Varying a minibinder against LuxR, round by round

Our target is the regulatory protein LuxR from Enterobacteriaceae.

The target sequence, which may be one domain of the protein: MISLDRFIYCKDQFFASGLAEVIPNGLAQGTFTFFDNDYLLEYGAKDSLHATSAQPIIFIDNDLDYYALQILTKDYDLLLISKKCRLSEILTSLLLYEKQGAYKVRLSLSQSELQVLECLMRGATIDQMVVKLQRNEKTIYAHRNAIVKKLELKNRNALHRLKTWVDIFK

The starting design, a minibinder of 76 residues: QGFRGRIAEEAEEVVERRKFSIREAELSIELYKLMIRALQEMAARAGGRKRREYEEAIAGFKRVLRKLQRILRELQ

Co-folded model of the target and the binder:
Amino acid sequence: MISLDRFIYCKDQFFASGLAEVIPNGLAQGTFTFFDNDYLLEYGAKDSLHATSAQPIIFIDNDLDYYALQILTKDYDLLLISKKCRLSEILTSLLLYEKQGAYKVRLSLSQSELQVLECLMRGATIDQMVVKLQRNEKTIYAHRNAIVKKLELKNRNALHRLKTWVDIFK
Amino acid sequence: QGFRGRIAEEAEEVVERRKFSIREAELSIELYKLMIRALQEMAARAGGRKRREYEEAIAGFKRVLRKLQRILRELQ
Repeated sequence: MISLDRFIYCKDQFFASGLAEVIPNGLAQGTFTFFDNDYLLEYGAKDSLHATSAQPIIFIDNDLDYYALQILTKDYDLLLISKKCRLSEILTSLLLYEKQGAYKVRLSLSQSELQVLECLMRGATIDQMVVKLQRNEKTIYAHRNAIVKKLELKNRNALHRLKTWVDIFK
Repeated sequence: QGFRGRIAEEAEEVVERRKFSIREAELSIELYKLMIRALQEMAARAGGRKRREYEEAIAGFKRVLRKLQRILRELQ
């Protein structure tokens, strides 16, 4: 990993270089600190986000990272932006500080599914979810199965990645 | 119309549809002021077509800035 500037912390060097070319230093310095998903996974999200006084921006490129970070950073003031959109769309999201719609998921989780996902990330059992969410066991199993399918959590790497996100925010 | 001019037009459309919090409006206003200043400096050093492109973008960003300032006043 090479940091191109004191405000860009991305492991994807080609993306970081493109970003540095289009954002004027006067706009970025002191206002934003940029991270990509892979940097935060390697160097620790909590420490990285707390070390900066500038506005954190996190670039992501997959649904699992989007939902995991949406849950884990709900108490943070930050933006999640797609690495895959056009640079013009990135700049528009930054300049308008757009929290909603900056990343478009491939497979959407319902509000009920998000509630179950948050409980799963906290290590809750099915019985604990029945009590907490006020839903019967069959409904919670259906939501869990949908989450597993939509986020491909039968894949060992995906499951490990989700666990890693949880661990680095502790 | 250049790259930055397209950004200004897209932002105008978003500002018309989107609901802002006070925090979001304040941050966006500051960012637009910084972008306008940067573009003014670039325009001052540029000539010909590049200067015209910067000046068009500046005009567009100023329109967005005025809309954001109106939104913030309404929220306060």

Nothing here is measured in a lab: the structures are predicted, and each effect is judged from a computed score.

We begin with L31Y, which is predicted to be harmful. Leu31, in the binder's second helix, rests against the target's Leu27, Phe32 and Leu95. With tyrosine there, the binder cannot be placed reliably, so we have no new contacts to read. One plausible cause is the cost of burying a hydroxyl among three hydrophobic side chains. The starting design remains our running best, the incumbent.

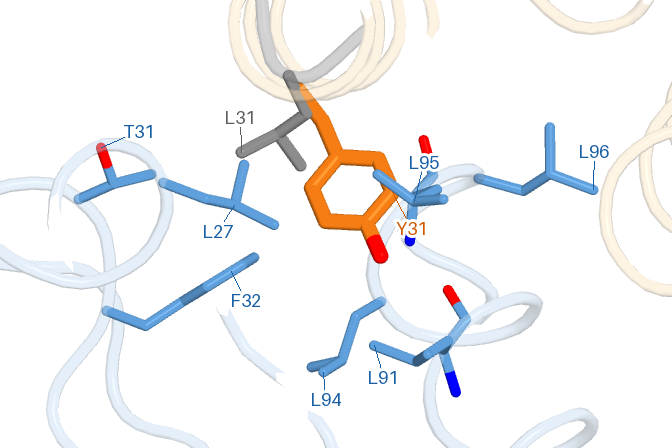
L31Y, laid onto the earlier design's pose near the target's Leu27, Phe32 and Leu95, with the old side chain in gray, the new one in orange and target residues in blue. Only one of the repeated predictions is pictured each time, with dashes for its possible hydrogen bonds; the text follows the consensus of the predictions, so the two can differ.

Round two, M35F, also comes out behind in the prediction. Met35 sits one turn further along the same helix and touches the target's Pro24 and Leu95. Again the variant yields no trustworthy complex. Methionine can bend to fit a space, and a rigid ring may be unable to follow it. We keep the methionine.

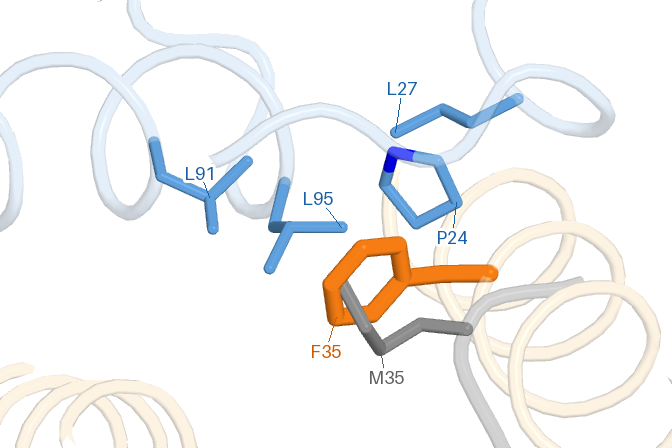
M35F beside the target's Pro24, Leu27, Leu91 and Leu95.

In round three, R4Y is expected to enhance affinity greatly. Arg4, in the binder's first helix, only grazes the target's Val22. Tyrosine hydrogen-bonds to the backbone of that valine and lies against the target's Leu91, so both its polar and its hydrophobic parts seem to find a use. Elsewhere, binder Glu10 gains a hydrogen bond to target Thr92 and binder Phe61 meets target Leu95, while the binder's Arg18 and Arg23 each lose a hydrogen bond. This variant becomes the incumbent.

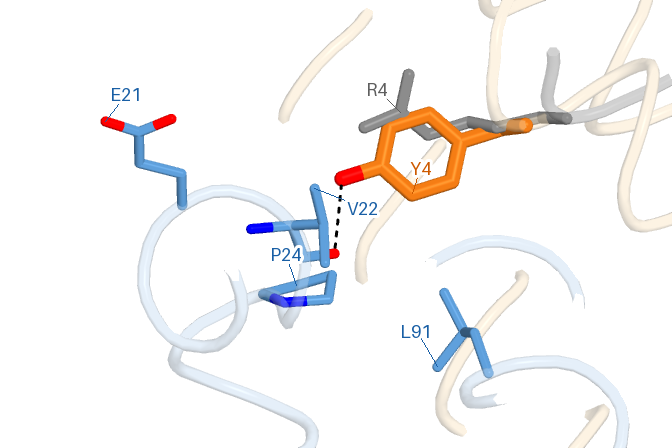
R4Y with the target's Glu21, Val22, Pro24 and Leu91.

Round four brings L27I, and it is superior by the score. This is the binder's own position 27, in the second helix, and both leucine and isoleucine lean on the target's Tyr97. Branching closer to the backbone might fit that ring more snugly, but the contacts themselves do not explain the gain. We carry L27I forward along with R4Y.

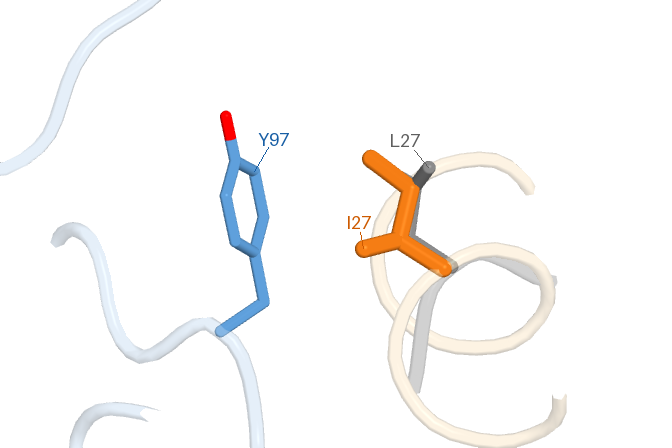
L27I next to the target's Tyr97.

With L31F, in round five, the prediction is about level with the incumbent. Phenylalanine keeps the leucine's contacts with target Phe32 and Leu95 and adds target Thr31, while binder Met42 reaches target Pro24. So a ring can fit here, which points to the hydroxyl as the likely trouble with tyrosine. A tie changes nothing, and leucine stays.

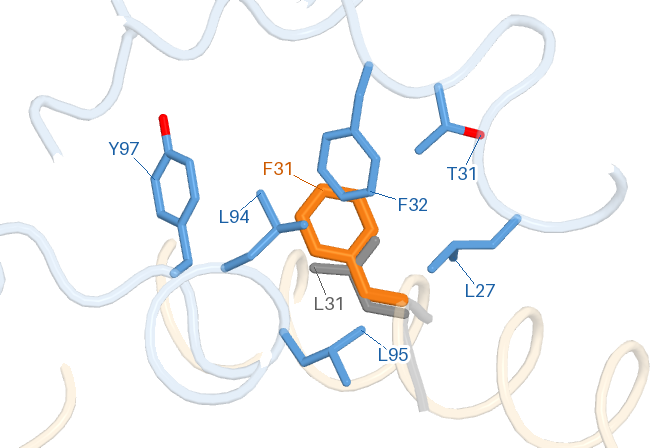
L31F among the target's Thr31, Phe32 and Leu95.

Round six tests E24W, which comes out far behind. Glu24, in the binder's second helix, just brushes the target's Tyr97 and Lys99. Tryptophan presses on Tyr97 and hydrogen-bonds to its backbone, and binder Arg18 gains a salt bridge to target Glu98. But binder Ser28 loses both its hydrogen bond to the backbone of target Leu95 and its contact with target Leu96, and binder Phe3 leaves target Leu87. The bulky ring may make its own contacts by shifting the rest of the interface.

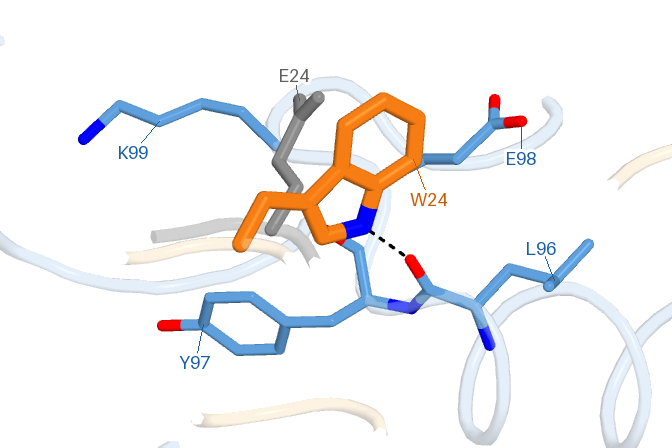
E24W alongside the target's Leu96, Tyr97, Glu98 and Lys99.

A11R, in round seven, is expected to reduce affinity sharply. The small Ala11 of the binder's first helix sits against target Leu96. Arginine keeps that contact, touches target Thr92 and hydrogen-bonds to its backbone. A few contacts form elsewhere, but the binder's Glu10 and Ser28 lose their hydrogen bonds, and its Phe3 again parts from target Leu87. Probably there is too little room for a long, charged side chain beside a leucine, and we keep alanine.

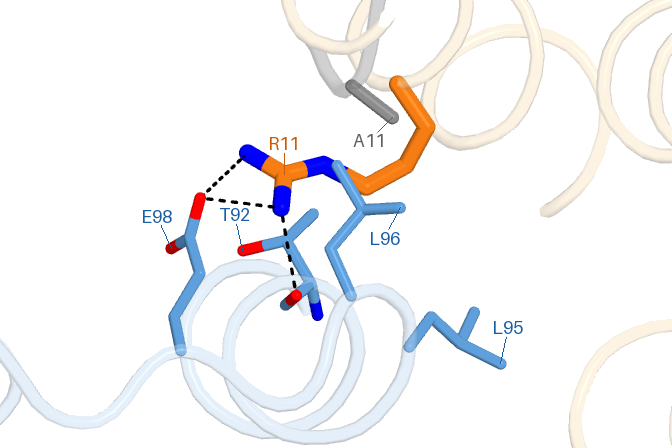
A11R near the target's Thr92, Leu95 and Leu96.

Round eight is F3L, predicted to be harmless but no improvement. Near the start of the first helix, binder Phe3 covers the target's Val22, Leu87, Ser88 and Leu91. The smaller leucine reaches all but Leu91, which binder Tyr4 also lets go. Meanwhile binder Glu10 picks up new contacts, including a salt bridge to target Arg86. The gains and losses may simply cancel, and the incumbent stands.

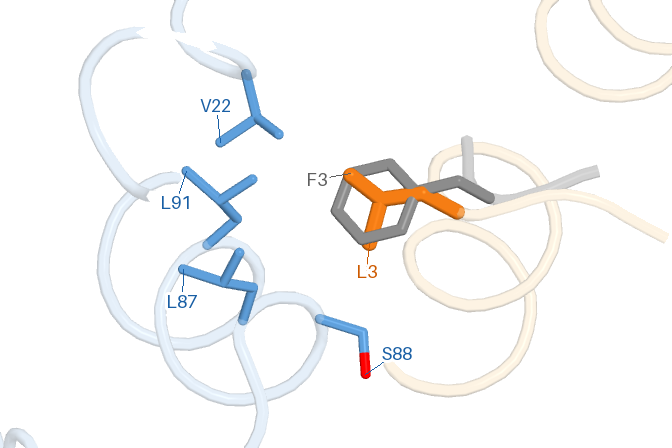
F3L facing the target's Val22, Leu87, Ser88 and Leu91.

In round nine, V14T leaves the expected affinity about where it is. Valine and threonine at this first-helix position both touch the target's Leu96. They have nearly the same shape, which presumably lets threonine preserve the contact despite its hydroxyl. Valine remains.

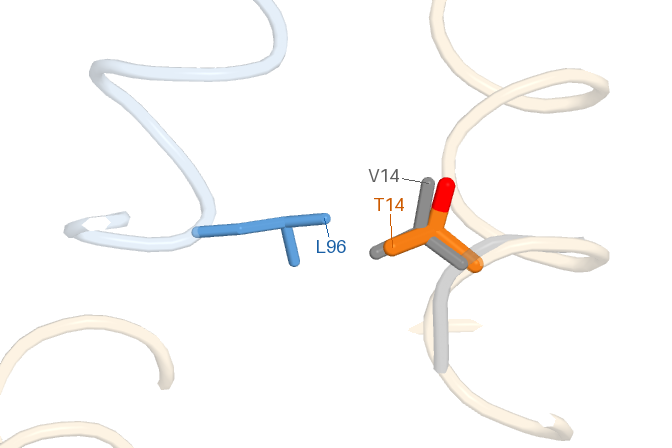
V14T against the target's Leu96.

For round ten we have I27W, neither superior nor inferior by the score. Tryptophan stays on target Tyr97 and extends to target Thr31. In exchange, the binder's Val15 and Ser28 come away from target Leu96, and Ser28 loses its hydrogen bond. Notice that this bond can go without a net penalty, so its loss alone may not account for the results of E24W and A11R. We stay with isoleucine.

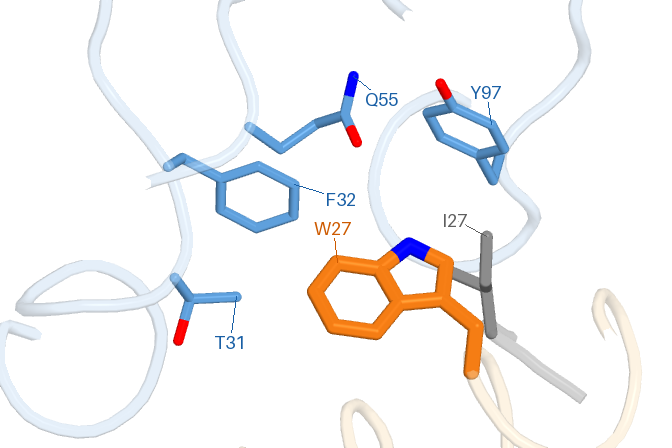
I27W with the target's Thr31, Phe32, Gln55 and Tyr97.

E10G, the mutation of round eleven, is predicted to be harmless. In the incumbent, Glu10 reaches from the binder's first helix to hydrogen-bond with target Thr92, whereas glycine makes no lasting contact. That bond appears to be worth little, as is common for polar contacts that compete with water. With nothing gained, the glutamate is retained.

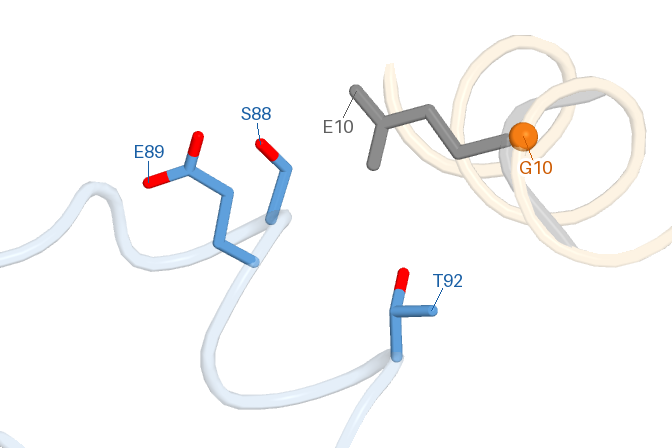
E10G near the target's Ser88, Glu89 and Thr92.

Round twelve, L34N, comes out even. Leu34, in the binder's second helix, lies against the target's Leu27, and the polar asparagine hardly reaches it. We can infer that this hydrophobic contact bears little of the load. The incumbent is unchanged.

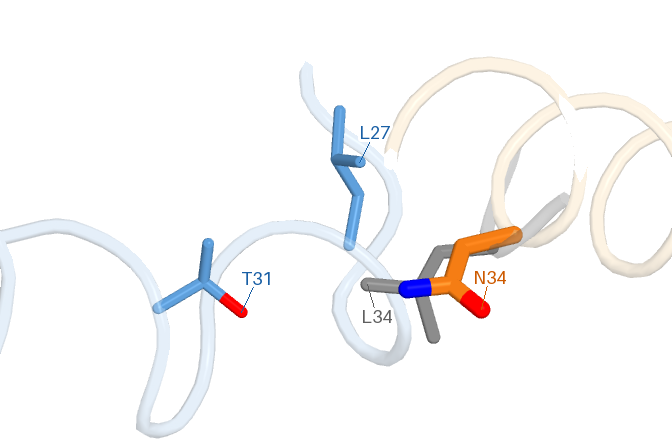
L34N beside the target's Leu27 and Thr31.

In round thirteen, L68F is inferior by the score. Leu68 reaches from the binder's third helix to target Leu96, and phenylalanine holds no consistent contact with the target. Binder Val15 also loses Leu96, and the binder's Arg18 and Ser28 lose their hydrogen bonds to the target backbone, although Arg18 gains a salt bridge to target Glu98. The larger ring seems to disturb the whole group of side chains around Leu96, so leucine keeps its place.

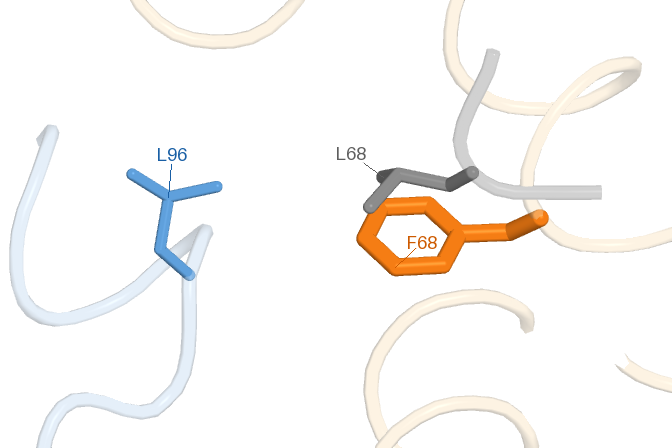
L68F and the target's Leu96.

Round fourteen tries S28L, which is predicted to be very harmful. From the second helix, binder Ser28 hydrogen-bonds to the backbone of target Leu95 and touches target Leu96. Leucine contacts the target's Leu96 and Tyr97, but its side chain cannot make that bond. Binder Tyr32 takes over the bond to Leu95, while it and the binder's Val15 and Leu68 all lose Leu96. The likely lesson is that extra bulk here pries a close fit apart. Serine stays.

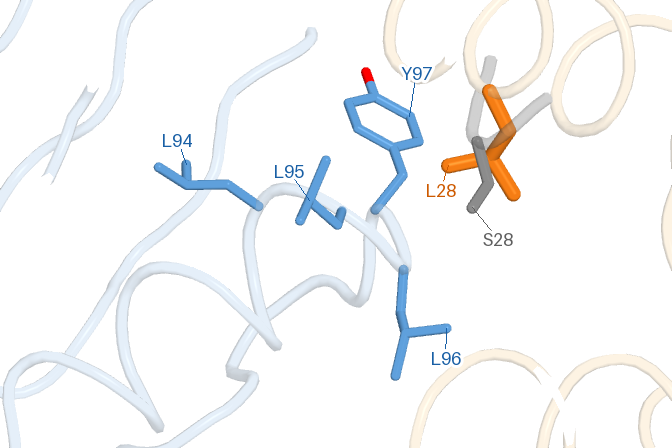
S28L next to the target's Leu94, Leu95, Leu96 and Tyr97.

F61Y, in round fifteen, makes no real difference to the prediction. Either ring, on the binder's third helix, rests on target Leu95, so this site apparently has room for a hydroxyl. The hydrogen bond from binder Glu10 to target Thr92 disappears, again at no evident cost. We keep phenylalanine.

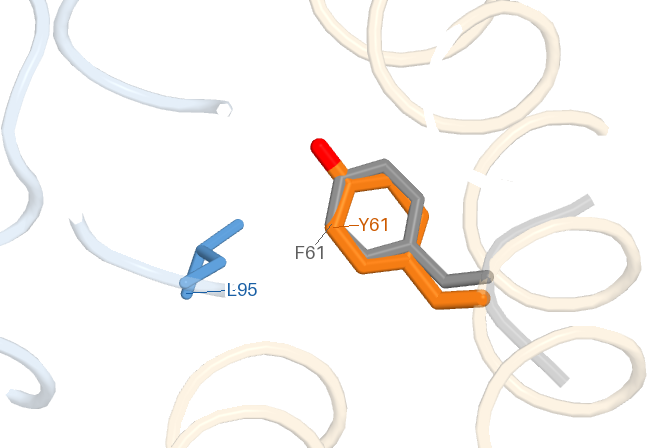
F61Y against the target's Leu95.

Round sixteen is L34W, and it scores about the same as the incumbent. Tryptophan holds the leucine's contact with target Leu27 and adds target Gly26, while binder Tyr4 slips off target Leu91. Having accepted both a small polar residue and a large aromatic one, binder position 34 looks permissive. The mutation is not carried forward.

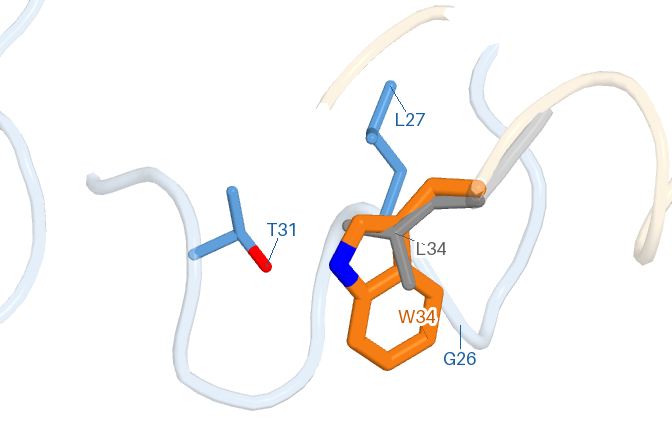
L34W near the target's Gly26, Leu27 and Thr31.

In round seventeen, F3M comes out ahead in the prediction. Where phenylalanine touches the target's Val22, Leu87, Ser88 and Leu91, methionine keeps only Val22. Further off, binder Ala38 gains target Gly26 and binder Met42 gains target Pro24, while the binder's Glu10 loses its bond to target Thr92 and its Leu34 leaves target Leu27. The local contacts do not explain the improvement, though a flexible side chain might let the binder settle differently. This variant is the new incumbent.

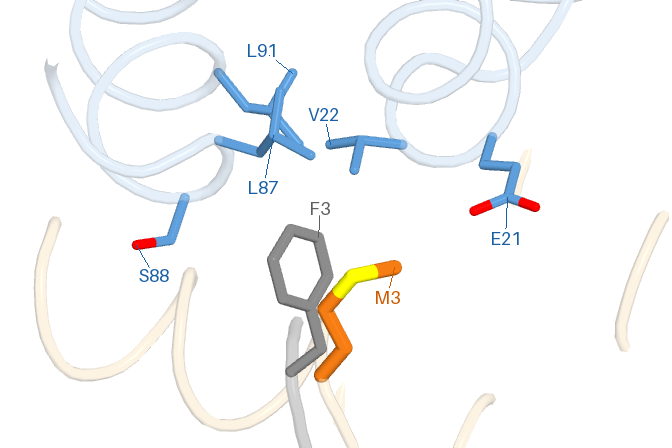
F3M with the target's Val22, Leu87, Ser88 and Leu91.

The best design overall is therefore F3M+R4Y+L27I. It is far superior to the start by the score, and its interface is predicted with confidence.

Its sequence: QGMYGRIAEEAEEVVERRKFSIREAEISIELYKLMIRALQEMAARAGGRKRREYEEAIAGFKRVLRKLQRILRELQ

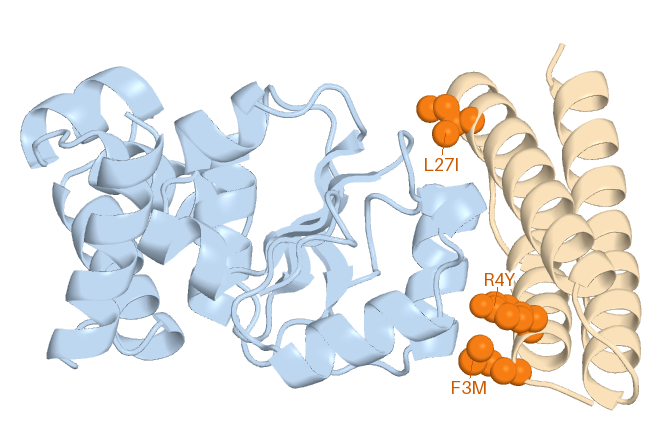
The whole final complex, with the target in pale blue, the binder in pale orange and the side chains of F3M+R4Y+L27I as orange spheres.

So what does this target want from a binder? The predictions favor a close, mostly hydrophobic fit around its Leu95 and Leu96. The binder's Leu31, Tyr32, Met35 and Phe61 meet Leu95, while its Val14, Val15, Phe20, Tyr32 and Leu68 surround Leu96. Binder Ser28 and Arg18 hydrogen-bond to the backbone of those two leucines, and binder Arg23 pairs with target Asp77.

Around that core, the predictions favor tyrosine at binder position 4, where it can bond to the backbone of target Val22 and lie against target Leu91, the largest single gain we see. They also prefer methionine at position 3, and isoleucine over leucine at position 27, against target Tyr97, where tryptophan does about as well as isoleucine. Binder positions 10, 14, 34 and 61 tolerate the substitutions tried.

What they disfavor is mostly added bulk near the core: arginine for the binder's Ala11, tryptophan for Glu24, leucine for Ser28, and phenylalanine for Met35 or Leu68. Binder position 31 takes leucine or phenylalanine, but tyrosine is best avoided. In each of the three largest predicted losses, the new side chain gains contacts of its own while others lose theirs, so judge a mutation by what happens across the whole interface.